Changing a nanobody against a bacterial DUF2442 protein

The target was a bacterial protein containing a DUF2442 domain, and the sequence used may cover just one domain of it.

Target sequence: MTTLQTEIQIAKAQNVTVTDDSLTVDLTDGRTISVPLAWYPRLVHSTPQERNNWRLIGNGEGIHWPDLDEDLSVEGLLLGRPSGESQRSFQRWLDERAQRSKQS

The binder was a nanobody of 118 residues, numbered here sequentially along the chain and not by an antibody scheme.

Starting nanobody: QVQLVETGGGLVQAGGSLRLSCATSGFIDNILVEGWYRQAPGKERELVASITSSGLTLYADSVKGRFTISRDNAKNTISLEMNSLKPDDTAVYYCNILYFEGGYINNWGQGTQVTVSS

Folding the sequences together gives this model.
Amino acid sequence: MTTLQTEIQIAKAQNVTVTDDSLTVDLTDGRTISVPLAWYPRLVHSTPQERNNWRLIGNGEGIHWPDLDEDLSVEGLLLGRPSGESQRSFQRWLDERAQRSKQS
Amino acid sequence: QVQLVETGGGLVQAGGSLRLSCATSGFIDNILVEGWYRQAPGKERELVASITSSGLTLYADSVKGRFTISRDNAKNTISLEMNSLKPDDTAVYYCNILYFEGGYINNWGQGTQVTVSS
Repeated sequence: MTTLQTEIQIAKAQNVTVTDDSLTVDLTDGRTISVPLAWYPRLVHSTPQERNNWRLIGNGEGIHWPDLDEDLSVEGLLLGRPSGESQRSFQRWLDERAQRSKQS
Repeated sequence: QVQLVETGGGLVQAGGSLRLSCATSGFIDNILVEGWYRQAPGKERELVASITSSGLTLYADSVKGRFTISRDNAKNTISLEMNSLKPDDTAVYYCNILYFEGGYINNWGQGTQVTVSS
């Protein structure tokens, strides 16, 4: 009998594509997962340069956007978990971005 | 479902001006940010201007000083005043809202063409 741990392929991200409406992640096990971009509201409200500037973390277990200070986990994607960012937190982030752009 | 309708696009000579308007259906009191994006052929859709629910504005560097976003809460509209237009501003312009209703919802208009000729 093969244990559950031995049979579970630990899926990791290898590529990320952000469009206007979706986030798509290619996994090392050959699957592609696509979720609504609004699951990650900071990605919706970003420049192409910011949303395309991603890097893999945890050897592909997670994805980080340095310009947005946003992380997501591959496990969370597989379980259908959107960002848990509160409206208050997101509104604060939006206002801070707008204020910084005026101070330049 | 919220519907967005853009108006005001068209053909204009370089150096000219246009004013885009976006009307939303119904009352929306949970909007976090509204904005204008544009997409030229072969390019990614990019944020041009946004206005937060608290009234703070943000502009792409390429349009600062030339474009102005404004909101009319009585008419449920946002507008983009575009001055000193350049051929590089040629694109389809989209109105966008990001609001919360049981989750974050990202909603787009159908787009309006702006063409700037030299």

The site on the target included one helical patch around Ala38, Pro41 and Val44 and another running from Gln87 through Phe90 and Leu94 to Ser101. Loops contributed Asp20, Asp21, His45 to Thr47, Glu85 and Ser86. The nanobody met this surface with its three variable loops, CDR1 to CDR3, and part of its framework. Every structure and binding outcome described here was computed, and none was measured.

The first candidate combined Ser54Arg in CDR2 with Tyr104Arg in CDR3. Ser54 had hydrogen-bonded to target Asp95, while Tyr104 had rested against the target's Ala38, Pro41, Gln87 and Phe90 and hydrogen-bonded to its backbone from Glu85 to Gln87. The candidate was predicted to bind far more weakly than the starting design, which remained the running best. No reliable pose emerged. A flexible, charged arginine may be a poor substitute for a ring in that largely nonpolar pocket, though either change could have been responsible.

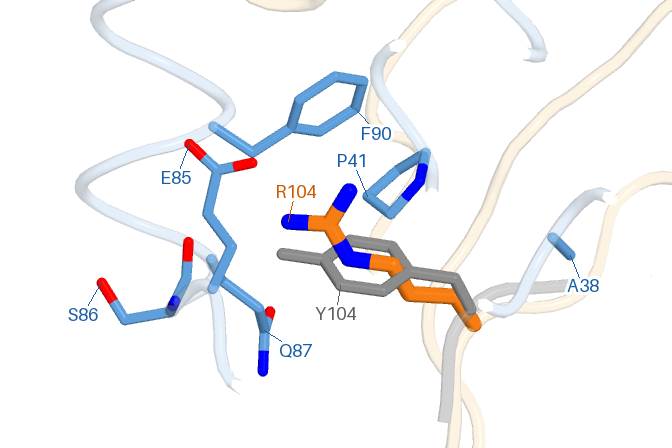
Tyr104Arg overlaid on the earlier pose near target Ala38, Pro41 and Phe90, with the old side chain gray, the new one orange and target residues blue. Dashes in these pictures mark polar contacts in a single prediction; the description keeps to bonds found in a majority of the models.

Next came Leu98Ser, at a CDR3 position that had pressed against target Val44 and Phe90. Predicted affinity fell. The serine hydrogen-bonded to target His45 but gave up both nonpolar contacts. Other contacts shifted too, and nanobody Tyr37 lost its bond to the backbone of target Val44. A small polar group probably could not replace the packing of leucine.

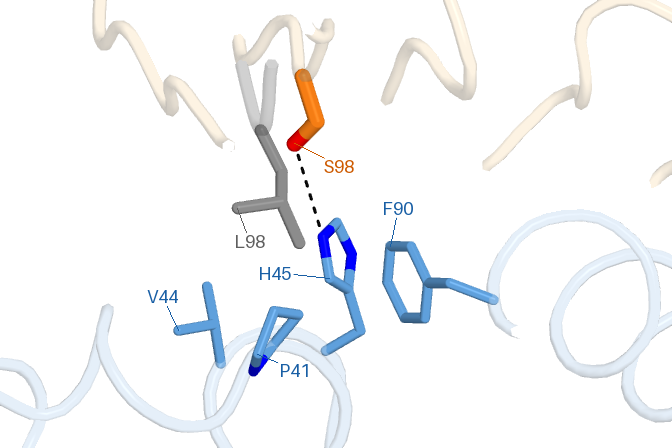
Leu98Ser beside target Val44, His45 and Phe90.

Leu98Met put a longer, unbranched side chain in place of the same leucine between target Val44 and Phe90. This candidate was predicted to bind more weakly, and the leucine stayed. Methionine kept both contacts and also reached target Pro41, so lost contacts were not the explanation. Its greater flexibility may have suited the space less well.

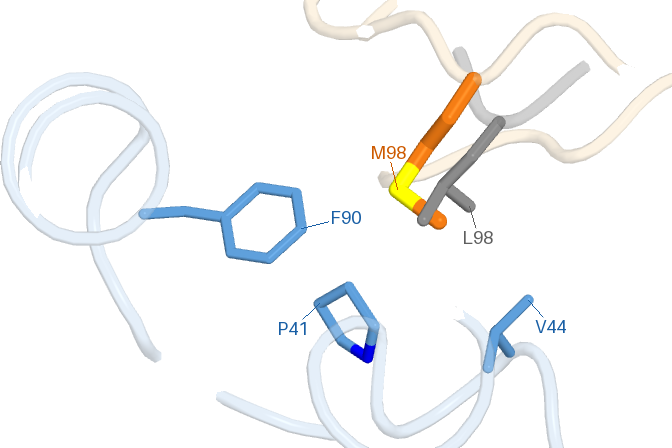
Leu98Met among target Pro41, Val44 and Phe90.

Another candidate paired Leu58Ile with Tyr104Ile. Leu58, in CDR2, had lain against target Arg97, Ala98 and Ser101, and Tyr104 had filled the pocket by target Pro41 and Phe90. The pair was predicted to destabilize the complex severely, and the nanobody could not be placed with confidence. Losing the broad ring at 104 was a plausible cause, but this candidate did not separate the two changes.

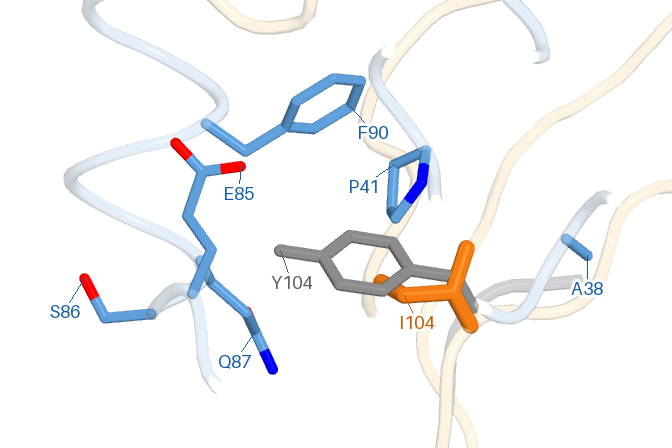
Tyr104Ile near target Ala38, Pro41, Gln87 and Phe90.

Leu32Tyr was then tried with Ser54Arg. Leu32, in CDR1, had touched target Phe90, and Ser54 had bonded to target Asp95. Predicted affinity fell steeply, and the binding arrangement became uncertain. Both replacements were larger and may have crowded the target helix. Arginine can pair with aspartate, but only if there is room to position it.

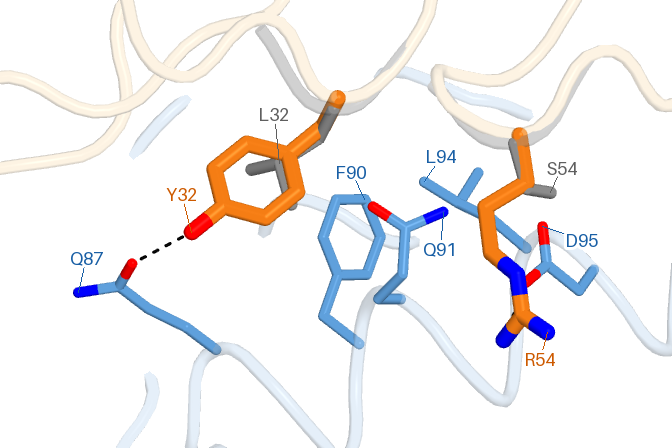
Leu32Tyr and Ser54Arg along target Phe90, Gln91, Leu94 and Asp95.

Val33Trp, Leu56Gln and Leu58Tyr came together. Val33, in CDR1, had sat against target His45 and Leu94. In CDR2, Leu56 had covered target Asp95, Ala98 and Gln99, with Leu58 alongside at target Arg97, Ala98 and Ser101. The combination was predicted to be highly damaging and gave no dependable pose. Tryptophan may have been too bulky for the valine's space, although the other changes also disturbed nonpolar packing.

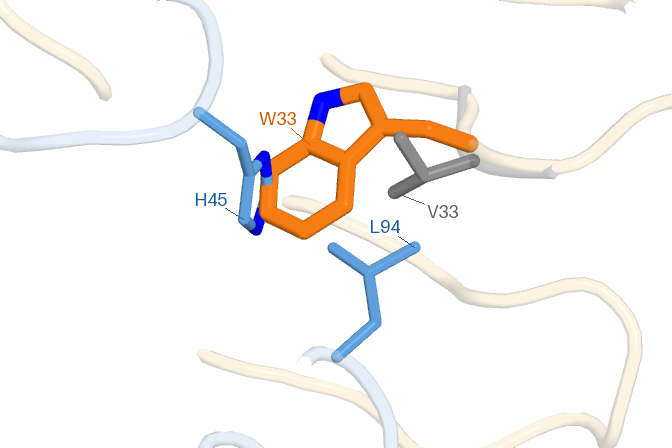
Val33Trp overlaid on the earlier pose beside target His45 and Leu94.

Leu58Ile on its own altered only the branching of the side chain facing target Arg97, Ala98 and Ser101. It was predicted to bind more tightly and became the running best. Isoleucine kept Arg97 and Ala98 but left Ser101, and nanobody Leu56 lost touch with target Gln99. The contacts did not account for the gain, which might have reflected a better fit of shape. The result also pointed to Tyr104Ile as the trouble in the earlier pair.

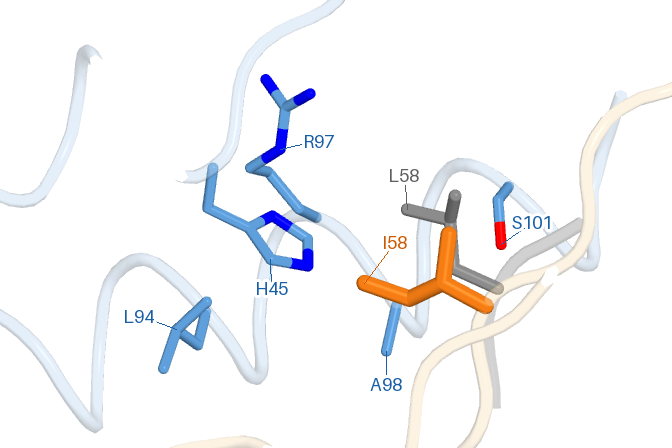
Leu58Ile near target His45, Arg97, Ala98 and Ser101.

On this background, Asn30Arg was combined with Tyr104Phe. Asn30, in CDR1, had only grazed target Gln87. Tyr104 had packed against target Ala38, Pro41 and Phe90 while bonding to the backbone of Glu85 to Gln87. The candidate was predicted to bind much more weakly, and no trustworthy pose was found. It had added a charge at the rim and removed a hydroxyl from the pocket, and their effects could not be told apart.

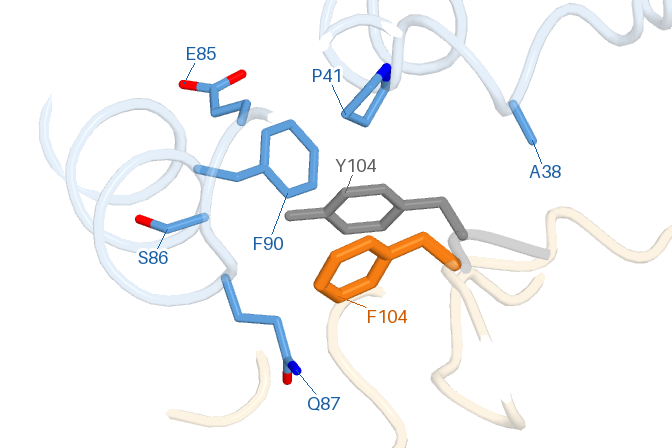
Tyr104Phe overlaid on the earlier pose near target Pro41, Glu85, Gln87 and Phe90.

Ser54Asn lengthened the polar side chain that had bonded to target Asp95. The change was predicted to destabilize the complex and was set aside. Asparagine still made that bond, while framework Glu44 of the nanobody lost a distant one to target Asn52. Nothing in the local contacts explained the decline.

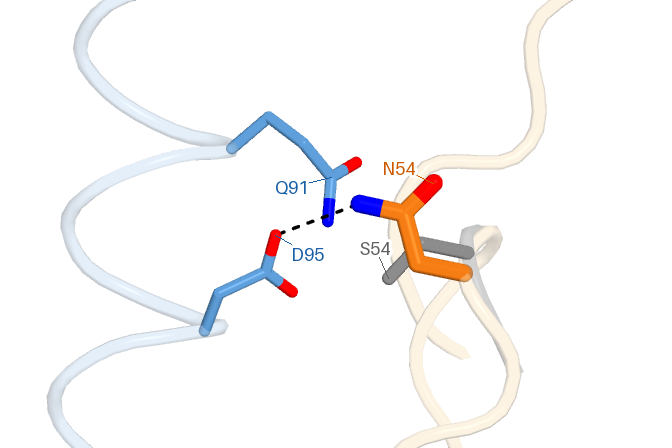
Ser54Asn beside target Gln91 and Asp95.

Tyr104Phe was next paired with Asn106Leu, also in CDR3. Tyr104 had both packed in its pocket and bonded to the target backbone, and Asn106 had leaned on target Val44. Predicted affinity rose, and both changes joined the running best. Phenylalanine made no hydrogen bonds but lay against target Ala38, Pro41, Glu85, Gln87 and Phe90. Leu106 kept the Val44 contact, and nanobody Thr52 lost its bond to target Asp95. Leucine may have been a better neighbor for a nonpolar valine, though neither change was isolated. The tyrosine hydroxyl was evidently dispensable in this setting.

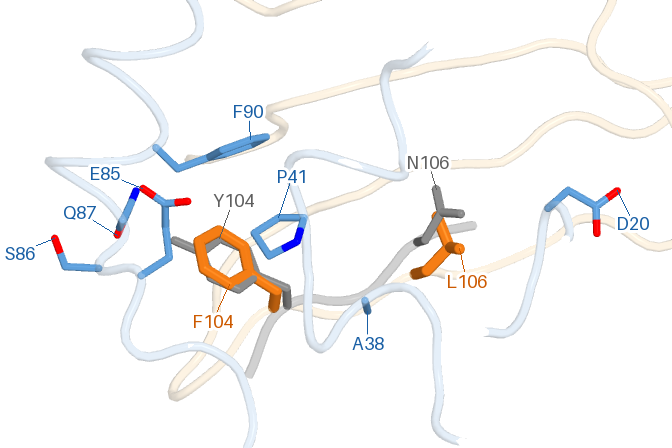
Tyr104Phe and Asn106Leu near target Asp20, Ala38, Pro41 and Phe90.

Asn30Arg was then tested alone, replacing an asparagine that now rested against target Gln87. This candidate was predicted to bind more weakly than the running best. The arginine merely brushed Gln87, so it may have given up a modest contact without finding a partner for its charge.

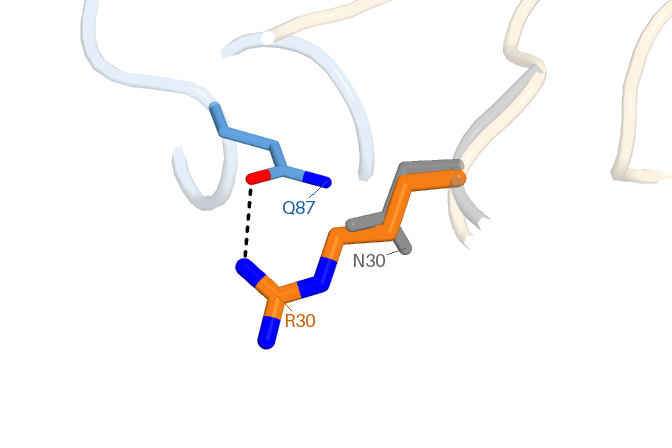
Asn30Arg beside target Gln87.

Phe104Ile replaced the ring lying among target Ala38, Pro41, Glu85, Gln87 and Phe90. It was predicted to be severely damaging, with no credible pose. Because this was a single change, it suggested that being hydrophobic was not enough here. The pocket probably needed the reach and flat face of an aromatic ring.

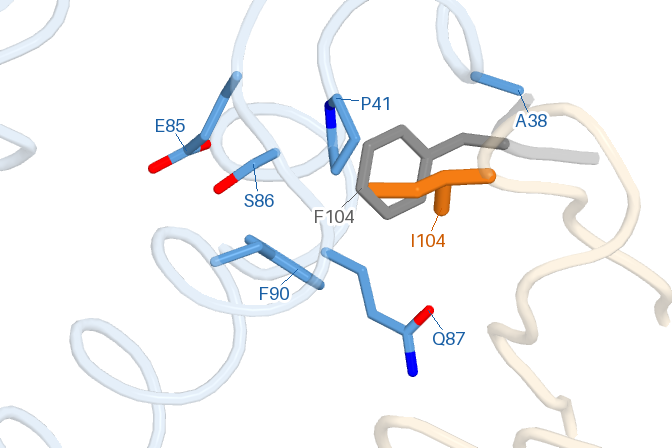
Phe104Ile near target Ala38, Pro41, Gln87 and Phe90.

Thr52Val, Leu56Tyr and Ile58Val reworked CDR2. In the running best, Thr52 had lightly touched target Leu94, Leu56 had packed against target Ala98, and Ile58 had skimmed target His45 and Arg97. Predicted affinity fell, and none was kept. Val52 made only glancing contacts, Tyr56 touched Ala98 and hydrogen-bonded to target Gln99, and Val58 met Ala98. Nanobody Arg45 gained a salt bridge to target Asp21, but nanobody Ser50 lost its bond to target His45. The loop may have settled less favorably despite its new contacts.

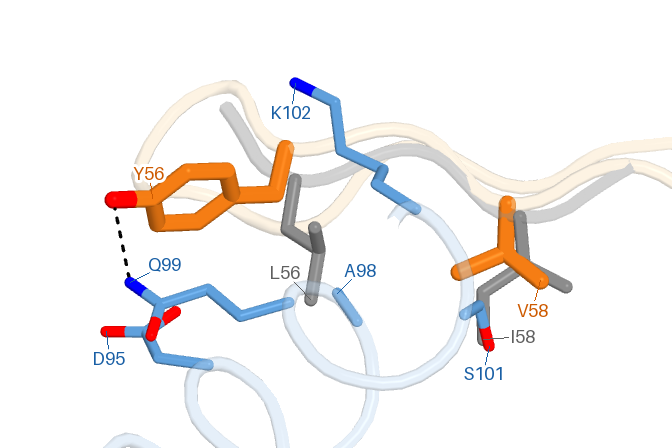
Leu56Tyr and Ile58Val near target Ala98, Gln99 and Ser101, with the earlier binder overlaid on the new pose.

Ser50Thr and Ser53Asp, both in CDR2, were combined with Phe104Met. The serines had hydrogen-bonded to target His45 and Gln91 respectively, and Phe104 had occupied the pocket by target Pro41 and Phe90. This candidate was predicted to bind far more weakly, and its placement was unresolved. Loss of the ring was again a likely contributor, and a negative charge near target Asp95 may also have hurt.

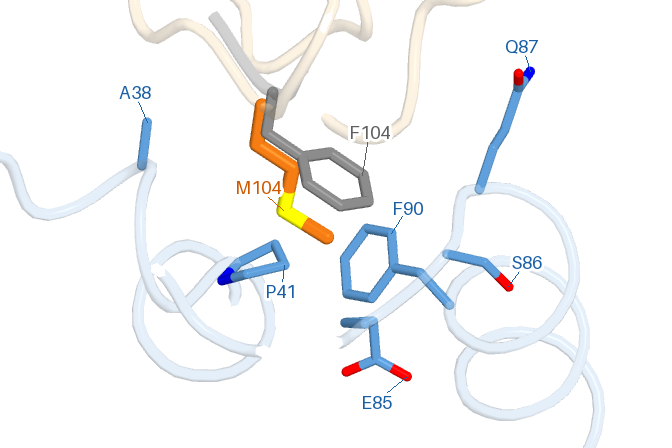
Phe104Met overlaid on the earlier pose near target Ala38, Pro41 and Phe90.

Asn30Arg, Ser53Asn and Ser54Asn were introduced together, at positions that had touched target Gln87, Gln91 and Asp95 respectively. The trio was predicted to stabilize the complex and became the running best. Arg30 had no lasting target contact, and Asn53 kept the bond to Gln91. Asn54 bonded to both Asp95 and the backbone of target Leu94, while framework Trp108 gained packing against target Asp21. Asn30Arg and Ser54Asn had each lowered predicted affinity when tried singly, so context seemed to matter. The neighboring asparagines may have fitted the helix better as a pair, but no one change could be credited.

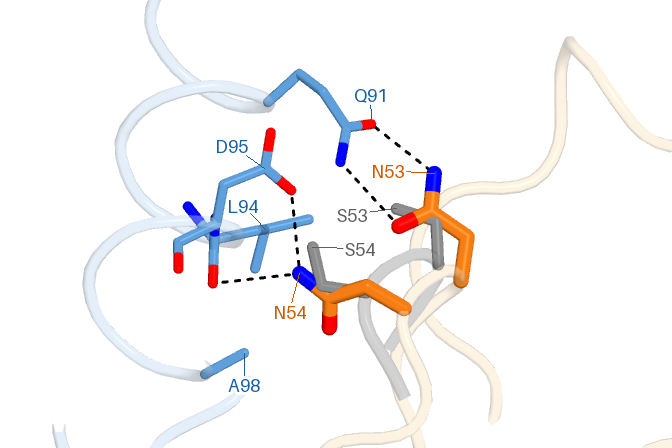
Ser53Asn and Ser54Asn along target Gln91, Leu94 and Asp95.

Phe104Arg put a charged side chain where the ring had packed against target Ala38, Pro41, Phe90 and Glu85 to Gln87. Predicted affinity dropped sharply, and no convincing pose remained. Even with Glu85 nearby, the pocket seemed to favor an aromatic surface over a positive charge.

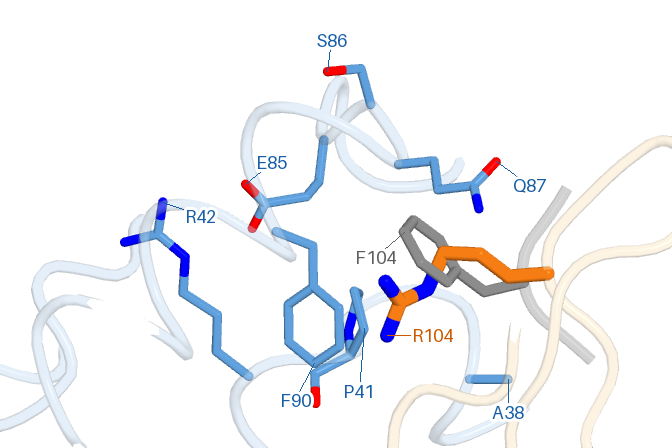
Phe104Arg overlaid on the earlier pose near target Pro41, Arg42, Glu85 and Phe90.

The best design overall carried Asn30Arg, Ser53Asn, Ser54Asn, Leu58Ile, Tyr104Phe and Asn106Leu. It was predicted to bind far more tightly than the starting nanobody, with a confidently modelled interface.

Final nanobody: QVQLVETGGGLVQAGGSLRLSCATSGFIDRILVEGWYRQAPGKERELVASITNNGLTIYADSVKGRFTISRDNAKNTISLEMNSLKPDDTAVYYCNILYFEGGFILNWGQGTQVTVSS

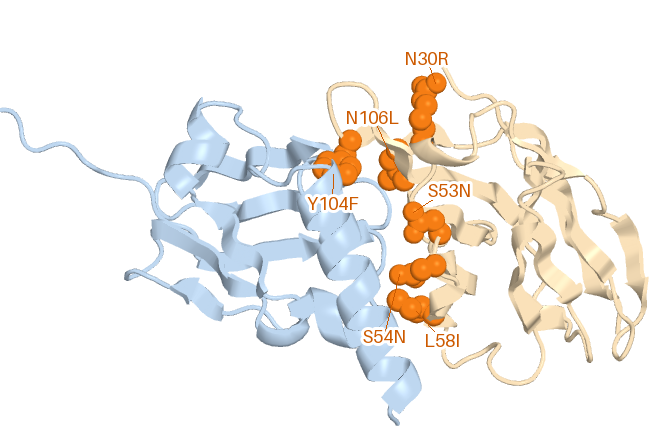
The whole final complex, with the target pale blue, the nanobody pale orange and the side chains that differ from the start as orange spheres.

The predictions favored a binder built around an aromatic ring at 104, seated among target Ala38, Pro41, Gln87 and Phe90, with leucine at 98 against target Val44 and Phe90. Leu32, Val33 and Phe100 extended that nonpolar face, and Leu106 was favored in company with Phe104. In CDR2, the predictions favored neutral hydrogen-bonding side chains at 50, 53 and 54 for target His45, Gln91 and Asp95. They also favored leucine at 56 and isoleucine at 58, which ended up against target His45, Ser46 and Thr47. Framework Arg45 and Trp108 engaged target Asp20 and Asp21, though neither was varied.

The clearest things to avoid were a nonaromatic residue at 104 and serine or methionine at 98. Bulky rings at 32 or 33, aspartate at 53 and arginine at 54 were suspect too, but appeared only in combinations. Extra contacts did not guarantee higher predicted affinity, and a change disfavored alone could still belong to a favored combination.